A glycine, with no side chain to cover its backbone, lies in a strand near the C-terminus of the target, a DUF3887 domain-containing protein from Tenacibaculum. The site also includes a helix rich in leucine and phenylalanine.

Target sequence: MVHLKQQDKYIMKHLLLILIFTFFSCGKKGKETIEVKTSKQVEIESSIERKTNKNNSDCFQSRDSVKISSLLQKFSKEYLKKDMSEYLSENYIETFEKFPNELFEQALKNDAKPTFEIKEDDVDCNLLPVYYNYMVKIIDDGEEYSSESTLIFYFIKTKEGEILLEGMGAAG

The starting design, a 74-residue helical minibinder with no reliably modelled position on the target: SRREGDRTLFETARRIEEAETIEELIEISKFLIDFLNEYLMETKNDPEVLPPRDRQKLLFMKVRVQRILRILQQ

Predicted starting complex, target first:
């Protein structure tokens, strides 16, 4: 246990650093000192992250799309009628507390349809973003505007194969 | 502002580099998630400060940090 936690500490530290510096490195002022090598170093670090952070059995597979679609349909029918806690991961509950009823209702009222793409080879193959894109009318200073809005559900697949809402985001 | 958000991310990376314990990494990860939540909300309708592509990168960063935090807390 102790040796595993120490190894996990160094791996998690490295992954956190990669996440932050990757945000800065896309065509901006050079963080090349963080990336010891150019494209090959980035590929190597992505492979390491994939092997250390991800279990391939935890990756979303193409066949999971039916399960995801079925779950999303269940969400649209049940989110107002019952406690959604059974569909939320512990990490989601800790971070967001509850299912985002108001945002989800807004998306549904504006005819948003969920879209997603399963990429089995992606570095985040164990996380699946599902997008609800829609248009909202905004009245500002007496004038009406249309604005794009996005609700994002992040699903994770547990080691037991269960699919839970791990996170959410909103844009627009 | 975008400048202030970038500074916070860079300073957080320094805190991660200097961390010596799992407990420190847990604290820093919680701080980073809180910062990202606030920054994403403050910039929600301001694409000149945070363009949609950069916004998506920060949303992915938050989700991955949340996963790392869960692992650290085991």
């Amino acid at each position: 246990m102790v040796h595993l936690k120490q190894q996990d500490k160094y791996i998690m530290k490295h992954l956190l650093l990669i996440l932050i510096f990757t945000f800065f490195s896309c065509g901006k002022k050079g963080k090349e000192t963080i990336e010891v090598k150019t494209s090959k170093q980035v590929e190597i670090e992505s492979s390491i992250e994939r092997k250390t952070n991800k279990n391939n059995s935890d990756c979303f597979q193409s066949r999971d799309s039916v399960k995801i679609s079925s779950l999303l349909q269940k969400f649209s029918k049940e989110y107002l009628k019952k406690d959604m806690s059974e569909y939320l991961s512990e990490n989601y509950i800790e971070t967001f507390e509850k299912f985002p009823n108001e945002l989800f209702e807004q998306a549904l009222k504006n005819d948003a349809k969920p879209t997603f793409e399963i990429k089995e080879d992606d570095v985040d193959c164990n996380l699946l973003p599902v997008y609800y894109n829609y248009m909202v009318k905004i009245i500002d200073d007496g004038e009406e505007y249309s604005s794009e809005s996005t609700l994002i559900f992040y699903f994770i697949k547990t080691k037991e194969g269960e699919i839970l809402l791990e996170g959410m985001g909103a844009a627009g | 502002s975008r400048r202030e958000g970038d500074r916070t991310l860079f300073e957080t990376a320094r805190r991660i580099e200097e961390a010596e314990t799992i407990e420190e990494l847990i604290e820093i990860s919680k701080f980073l998630i809180d910062f990202l939540n606030e920054y994403l909300m403050e910039t929600k309708n301001d694409p000149e400060v945070l363009p949609p592509r950069d916004r998506q990168k920060l949303l992915f960063m938050k989700v991955r940090v949340q996963r790392i935090l869960r692992i650290l807390q085991q």

All structures and outcomes here are computed predictions, not laboratory measurements. Each candidate carries substitutions in the parent, the best binder so far, and is compared with it.

## Candidate 1

Problem: What follows from Ala13→Asp in helix 1 together with Asp54→Gly in helix 3?

Solution: Predicted binding is reduced, so both are dropped. Neither design docks convincingly, leaving no contacts to explain the loss.

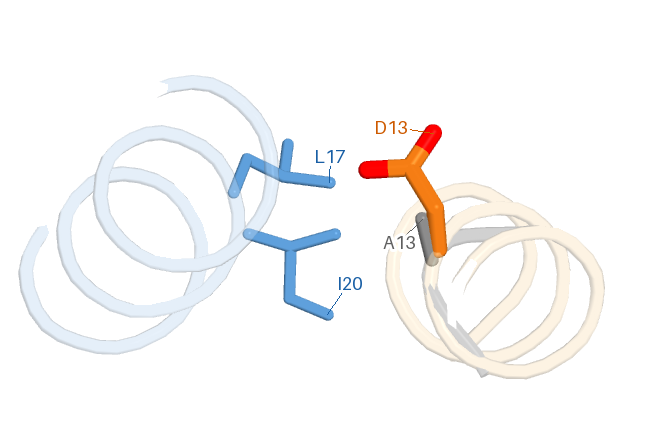
Ala13→Asp near target Leu17 and Ile20, with the old side chain gray, the new one orange and target residues blue. Here and below, any dashes link polar atoms that lie close in one sampled model; the text follows the consensus of the predictions, so the two can differ.

## Candidate 2

Problem: How does Ile33→Met in helix 2 fare?

Solution: Computed binding stays about level, and isoleucine remains. With either the branched side chain or the flexible one, the binder's placement is uncertain.

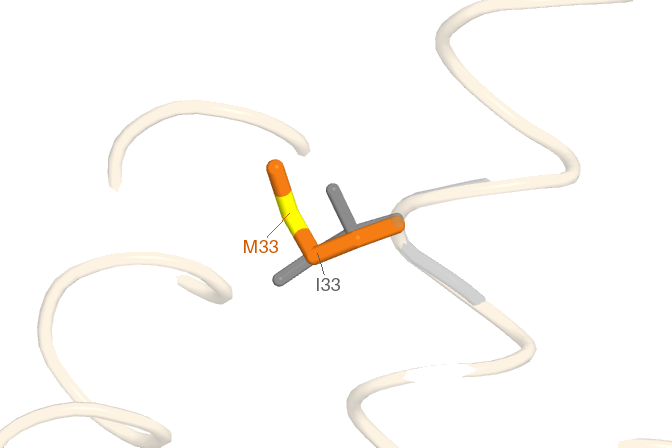
Ile33→Met, with no target residue close enough to draw.

## Candidate 3

Problem: What does Val63→Phe do in helix 3?

Solution: Predicted binding is essentially unchanged, so the parent stands. The added aromatic ring finds no consistent partner on the target.

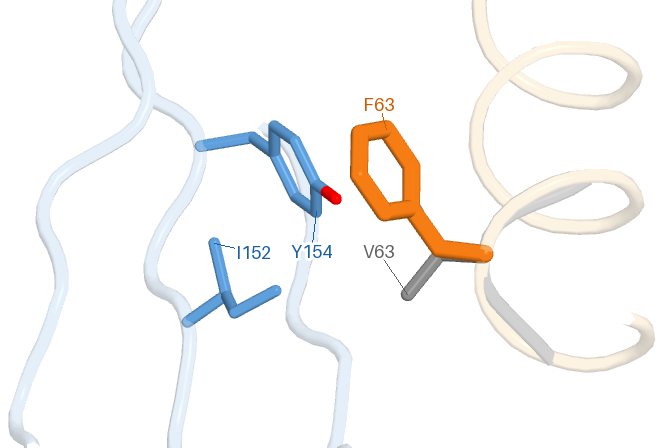
Val63→Phe with target Ile152 and Tyr154.

## Candidate 4

Problem: What happens when Asp6→Glu in helix 1 accompanies Val63→Pro?

Solution: The pair is expected to leave affinity much as it was and is not kept. Glu6 rests against target Phe24, while Pro63 makes no lasting contact.

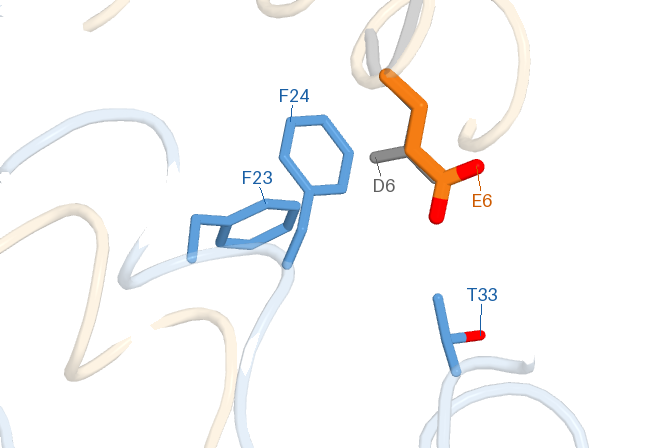
Asp6→Glu with target Phe23, Phe24 and Thr33.

## Candidate 5

Problem: Phe10→Tyr adds a hydroxyl group in helix 1. What is the effect?

Solution: Computed binding hardly moves, and the parent is retained. Neither ring yields a dependable model of the complex.

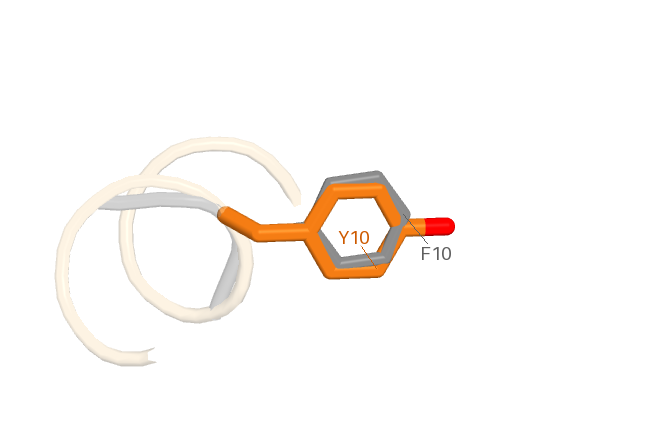
Phe10→Tyr, with no target residue in drawing range.

## Candidate 6

Problem: What comes of Ala13→Tyr in helix 1?

Solution: Predicted binding is about the same, so alanine stays. Where the parent has no settled placement, Tyr13 lies against target Leu17, Ile20 and Phe21. These nonpolar contacts look suitable and do not explain the lack of a gain.

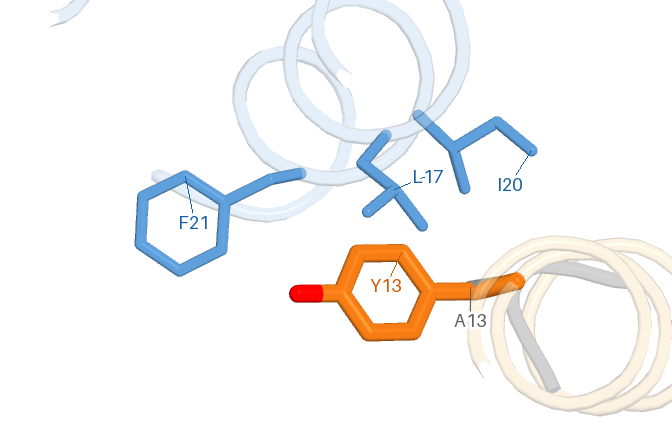
Ala13→Tyr with target Leu17, Ile20 and Phe21.

## Candidate 7

Problem: How does the binder respond to Met61→Ile in helix 3?

Solution: Expected affinity is similar, and methionine stays. Both designs are placed too uncertainly for their contacts to be compared.

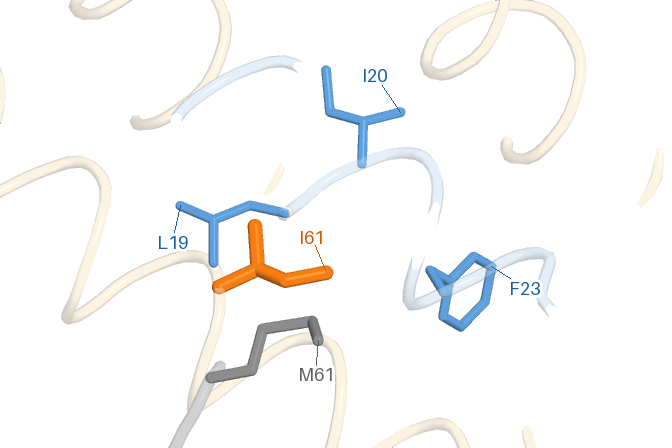
Met61→Ile with target Leu19, Ile20 and Phe23.

## Candidate 8

Problem: What results from Phe10→Arg in helix 1 plus Val63→Asn in helix 3?

Solution: Predicted binding is improved, and this becomes the parent. A defined interface appears, with Arg10 against target Phe24. Asn63 meets target Gly169 and Ala170, hydrogen bonding to the latter's backbone. A small amide plausibly suits this exposed strand, but neither substitution can be credited alone.

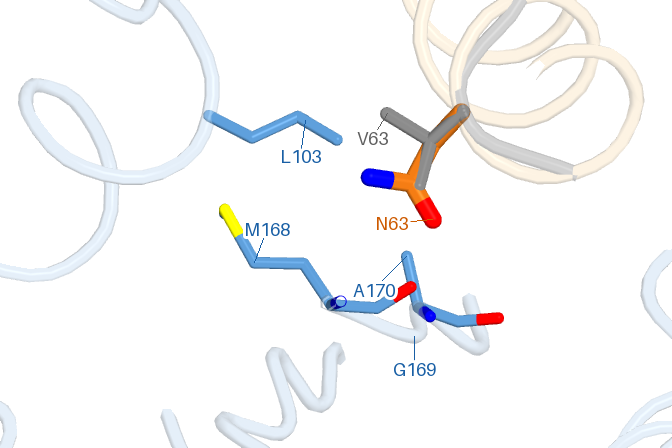
Val63→Asn with target Leu103, Met168, Gly169 and Ala170.

## Candidate 9

Problem: What does Gln66→Met in helix 3 bring?

Solution: It is expected to enhance affinity and is carried forward. Gln66 only grazes target Thr95 and Glu97, whereas Met66 packs against Glu97. Binder Asn63 gains target Leu103 and binder Arg70 gains target Glu166, although binder Ile71 leaves target Ile48. The flexible nonpolar side chain may help seat the helix.

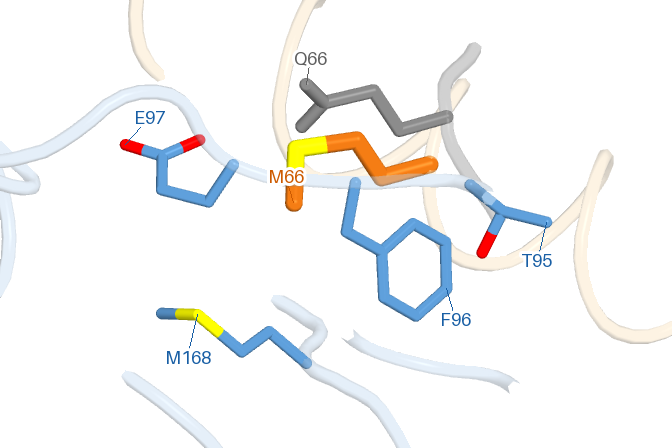
Gln66→Met with target Thr95, Phe96, Glu97 and Met168.

## Candidate 10

Problem: Thr12→Val swaps a hydroxyl for a methyl group in helix 1. With what result?

Solution: Computed binding goes up, and Val12 joins the parent. Both residues touch target Ile20, whose hydrocarbon side chain probably prefers valine. Binder Met66 now reaches target Met168, and binder Arg67 forms a hydrogen bond with it, backbone to backbone. Binder Ile22 loses target Leu4.

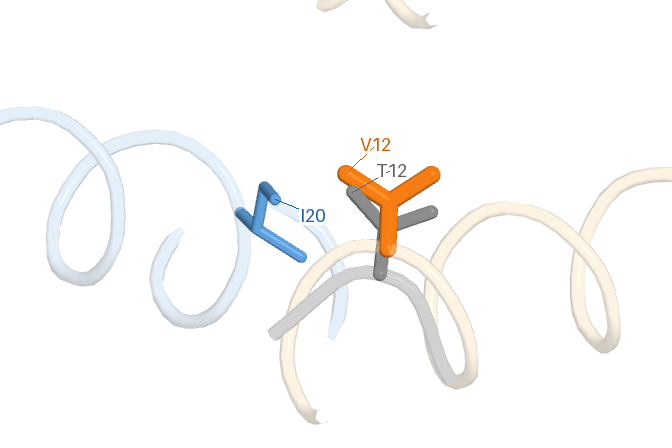
Thr12→Val beside target Ile20.

## Candidate 11

Problem: How do Asp6→Arg and Leu9→Phe, both in helix 1, fare together?

Solution: This is expected to be a much weaker binder and is discarded. Position 6 still touches target Phe24, and position 9 target Phe23 and Phe24. However, binder Arg10, Met61 and Met66 lose target Phe24, Ile20 and Met168, respectively, while the binder's C-terminal end picks up target Glu49 and Asn53. Added bulk or reversed charge may disturb the fit, but their effects cannot be separated.

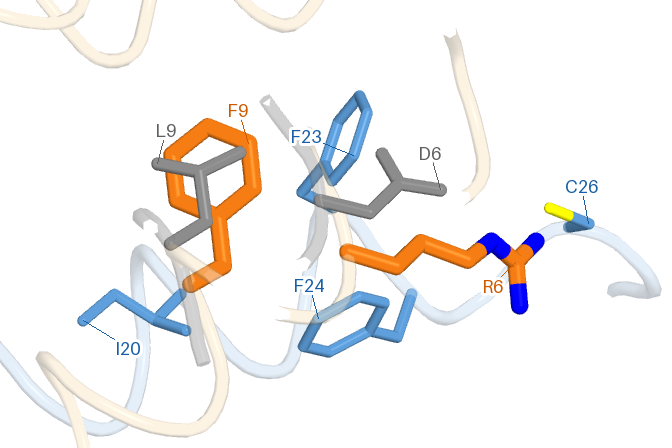
Leu9→Phe and Asp6→Arg with target Ile20, Phe23, Phe24 and Cys26.

## Candidate 12

Problem: What is the outcome of Asn37→Glu in helix 2?

Solution: Computed binding goes down sharply, so asparagine is kept. Asn37 has no regular target partner, yet with glutamate the binder no longer docks reliably. Direct contacts do not account for this.

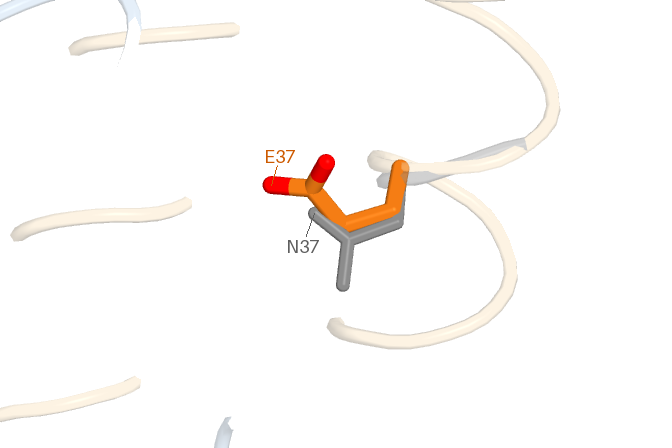
Asn37→Glu overlaid on the parent's pose, with no target residue near enough to show.

## Candidate 13

Problem: What does Gln74→Phe do at the binder's C-terminus?

Solution: It is expected to reduce affinity greatly and is rejected. Gln74 makes no persistent contact, and with phenylalanine the whole placement becomes uncertain. Again the contacts offer no explanation.

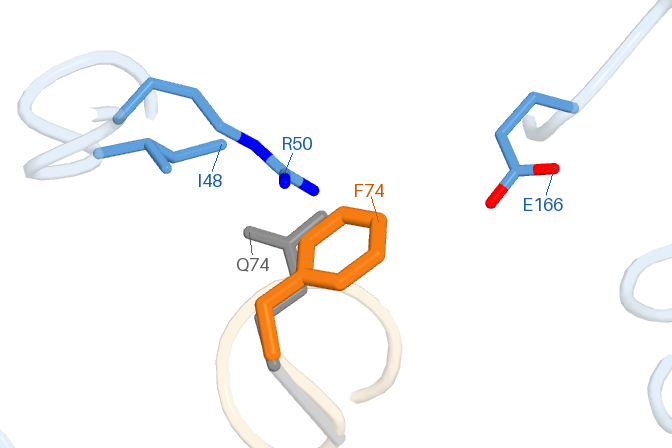
Gln74→Phe overlaid on the parent's pose, with target Ile48, Arg50 and Glu166.

## Candidate 14

Problem: Asn63→Asp turns an amide into a carboxylate in helix 3. What follows?

Solution: Predicted binding is greatly reduced, and the parent stands. Asn63 hydrogen bonds to target Asn101 and the Gly169 backbone, and packs against target Leu103 and Gly169. Asp63 holds none of these. The binder shifts, its Arg53 leaving target Asp140 and Tyr145 and its Arg55 losing a salt bridge to target Glu102. Likely causes are the cost of burying a charge and the loss of a hydrogen bond donor.

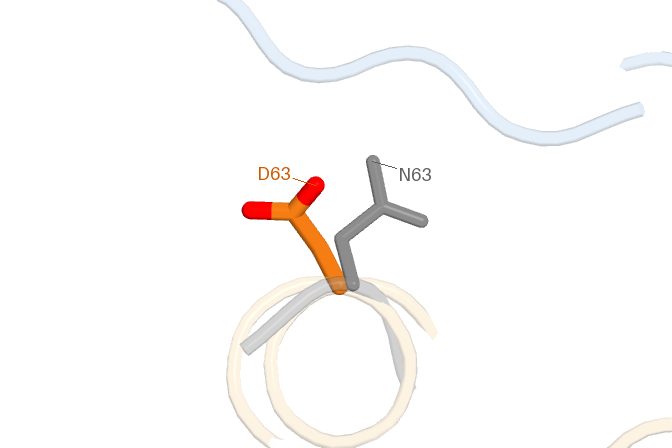
Asn63→Asp in the candidate's pose, with no target residue close enough to draw.

## Candidate 15

Problem: What happens with Lys62→His in helix 3?

Solution: A far weaker binder is expected, so lysine stays. Lys62 merely brushes target Asn101. His62 packs against target Tyr154 and Gly169 and hydrogen bonds to target Tyr154 and the Met168 backbone. The binder moves, gaining contacts through its Leu40 and Met41 but losing the same Arg53 and Arg55 interactions as candidate 14. The new bonds apparently cannot repay that displacement.

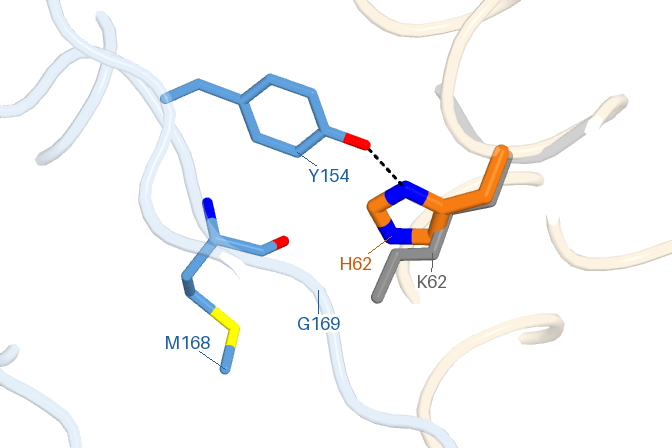
Lys62→His with target Tyr154, Met168 and Gly169.

## Candidate 16

Problem: How does Asn63→Pro in helix 3 turn out?

Solution: This is expected to be a stronger binder and becomes the parent. Pro63 gives up asparagine's hydrogen bonds, keeps target Leu103 and Gly169, and adds target Met168 and Ala170. Binder Phe60 loses target Ala171 and Gly172, and binder Met61 loses target Phe23.

Proline often strains a helix, but its compact nonpolar ring may fit closely over the glycine. It brings no gain alongside Asp6→Glu in candidate 4, which suggests that its value depends on the rest of the binder.

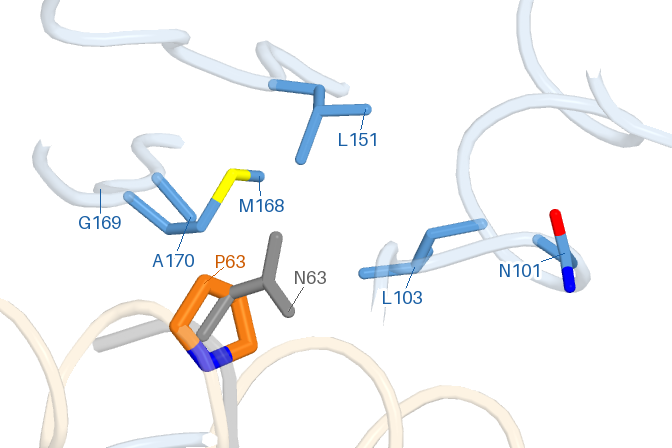
Asn63→Pro with target Asn101, Leu103, Leu151, Met168, Gly169 and Ala170.

## Candidate 17

Problem: What is the effect of Glu17→Ala in helix 1?

Solution: Predicted binding is practically unchanged, and glutamate is retained. The hydrogen bond to target Lys13 survives, since it uses the binder's backbone. Packing against target Leu17 disappears, as does binder Ala13's contact with target Phe21, so both seem dispensable.

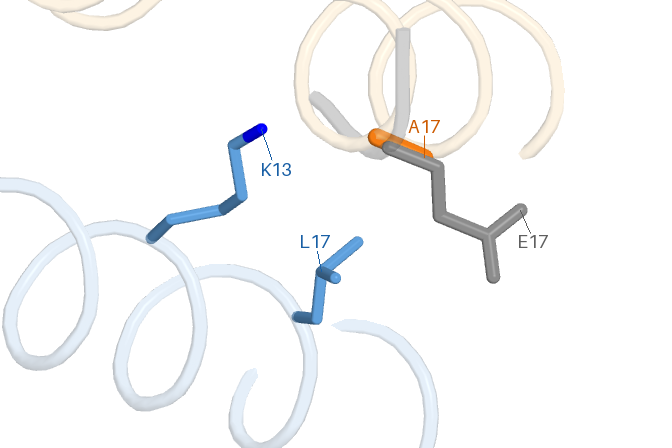
Glu17→Ala with target Lys13 and Leu17.

## Candidate 18

Problem: What comes of Val65→Gln in helix 3?

Solution: Computed binding goes down steeply, and valine stays. Val65 sits against target Leu16, whereas Gln65 only skims target Leu16 and Leu19. Binder Ile22 loses target Lys5, and binder Arg70 loses target Phe96 and Glu166, although contacts appear with target Phe23 and Glu49. A polar amide probably suits this leucine surface poorly.

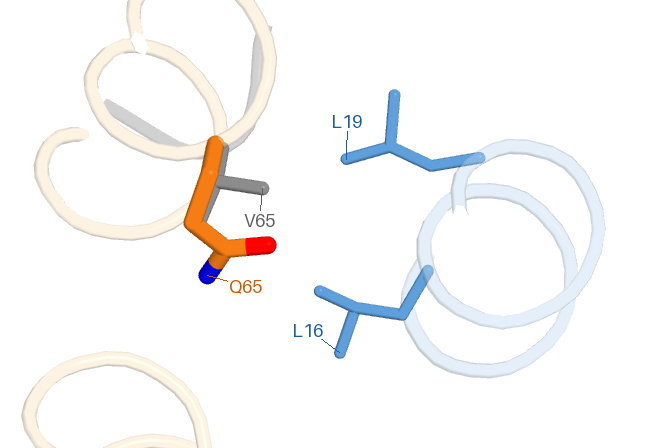
Val65→Gln with target Leu16 and Leu19.

## What this target wants

The best design is candidate 16, which carries Phe10→Arg, Thr12→Val, Val63→Pro and Gln66→Met. Its predicted binding is far better than the starting design's, and its interface is modelled with confidence.

Final sequence: SRREGDRTLREVARRIEEAETIEELIEISKFLIDFLNEYLMETKNDPEVLPPRDRQKLLFMKPRVMRILRILQQ

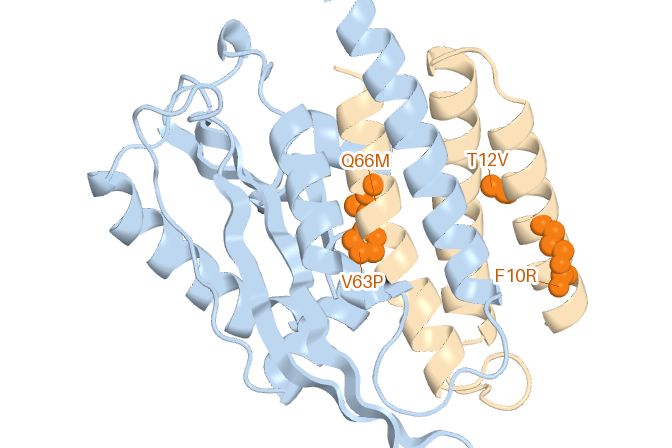
The final complex, with the target pale blue, the binder pale orange and side chains that differ from the start as orange spheres.

The predictions favor modest nonpolar side chains along the target's hydrophobic helix. Binder Val12 covers target Ile20, Val65 covers target Leu16, and Leu9 covers target Phe23 and Phe24, with Arg10 also leaning on Phe24. Over target Gly169, they favor a compact, uncharged residue at binder position 63, with proline ahead of asparagine once the other substitutions are present. Methionine is preferred to glutamine at 66, where it finally meets target Tyr92, Phe96 and Met168. Binder Arg53 against target Asp140 and Tyr145, and the Arg55 salt bridge to target Glu102, appear worth preserving.

The predictions disfavor aspartate at binder position 63, glutamine at 65, histidine at 62, and Arg6 combined with Phe9. They also penalize Glu37 and Phe74, so even binder positions without lasting target contacts cannot be assumed free to change.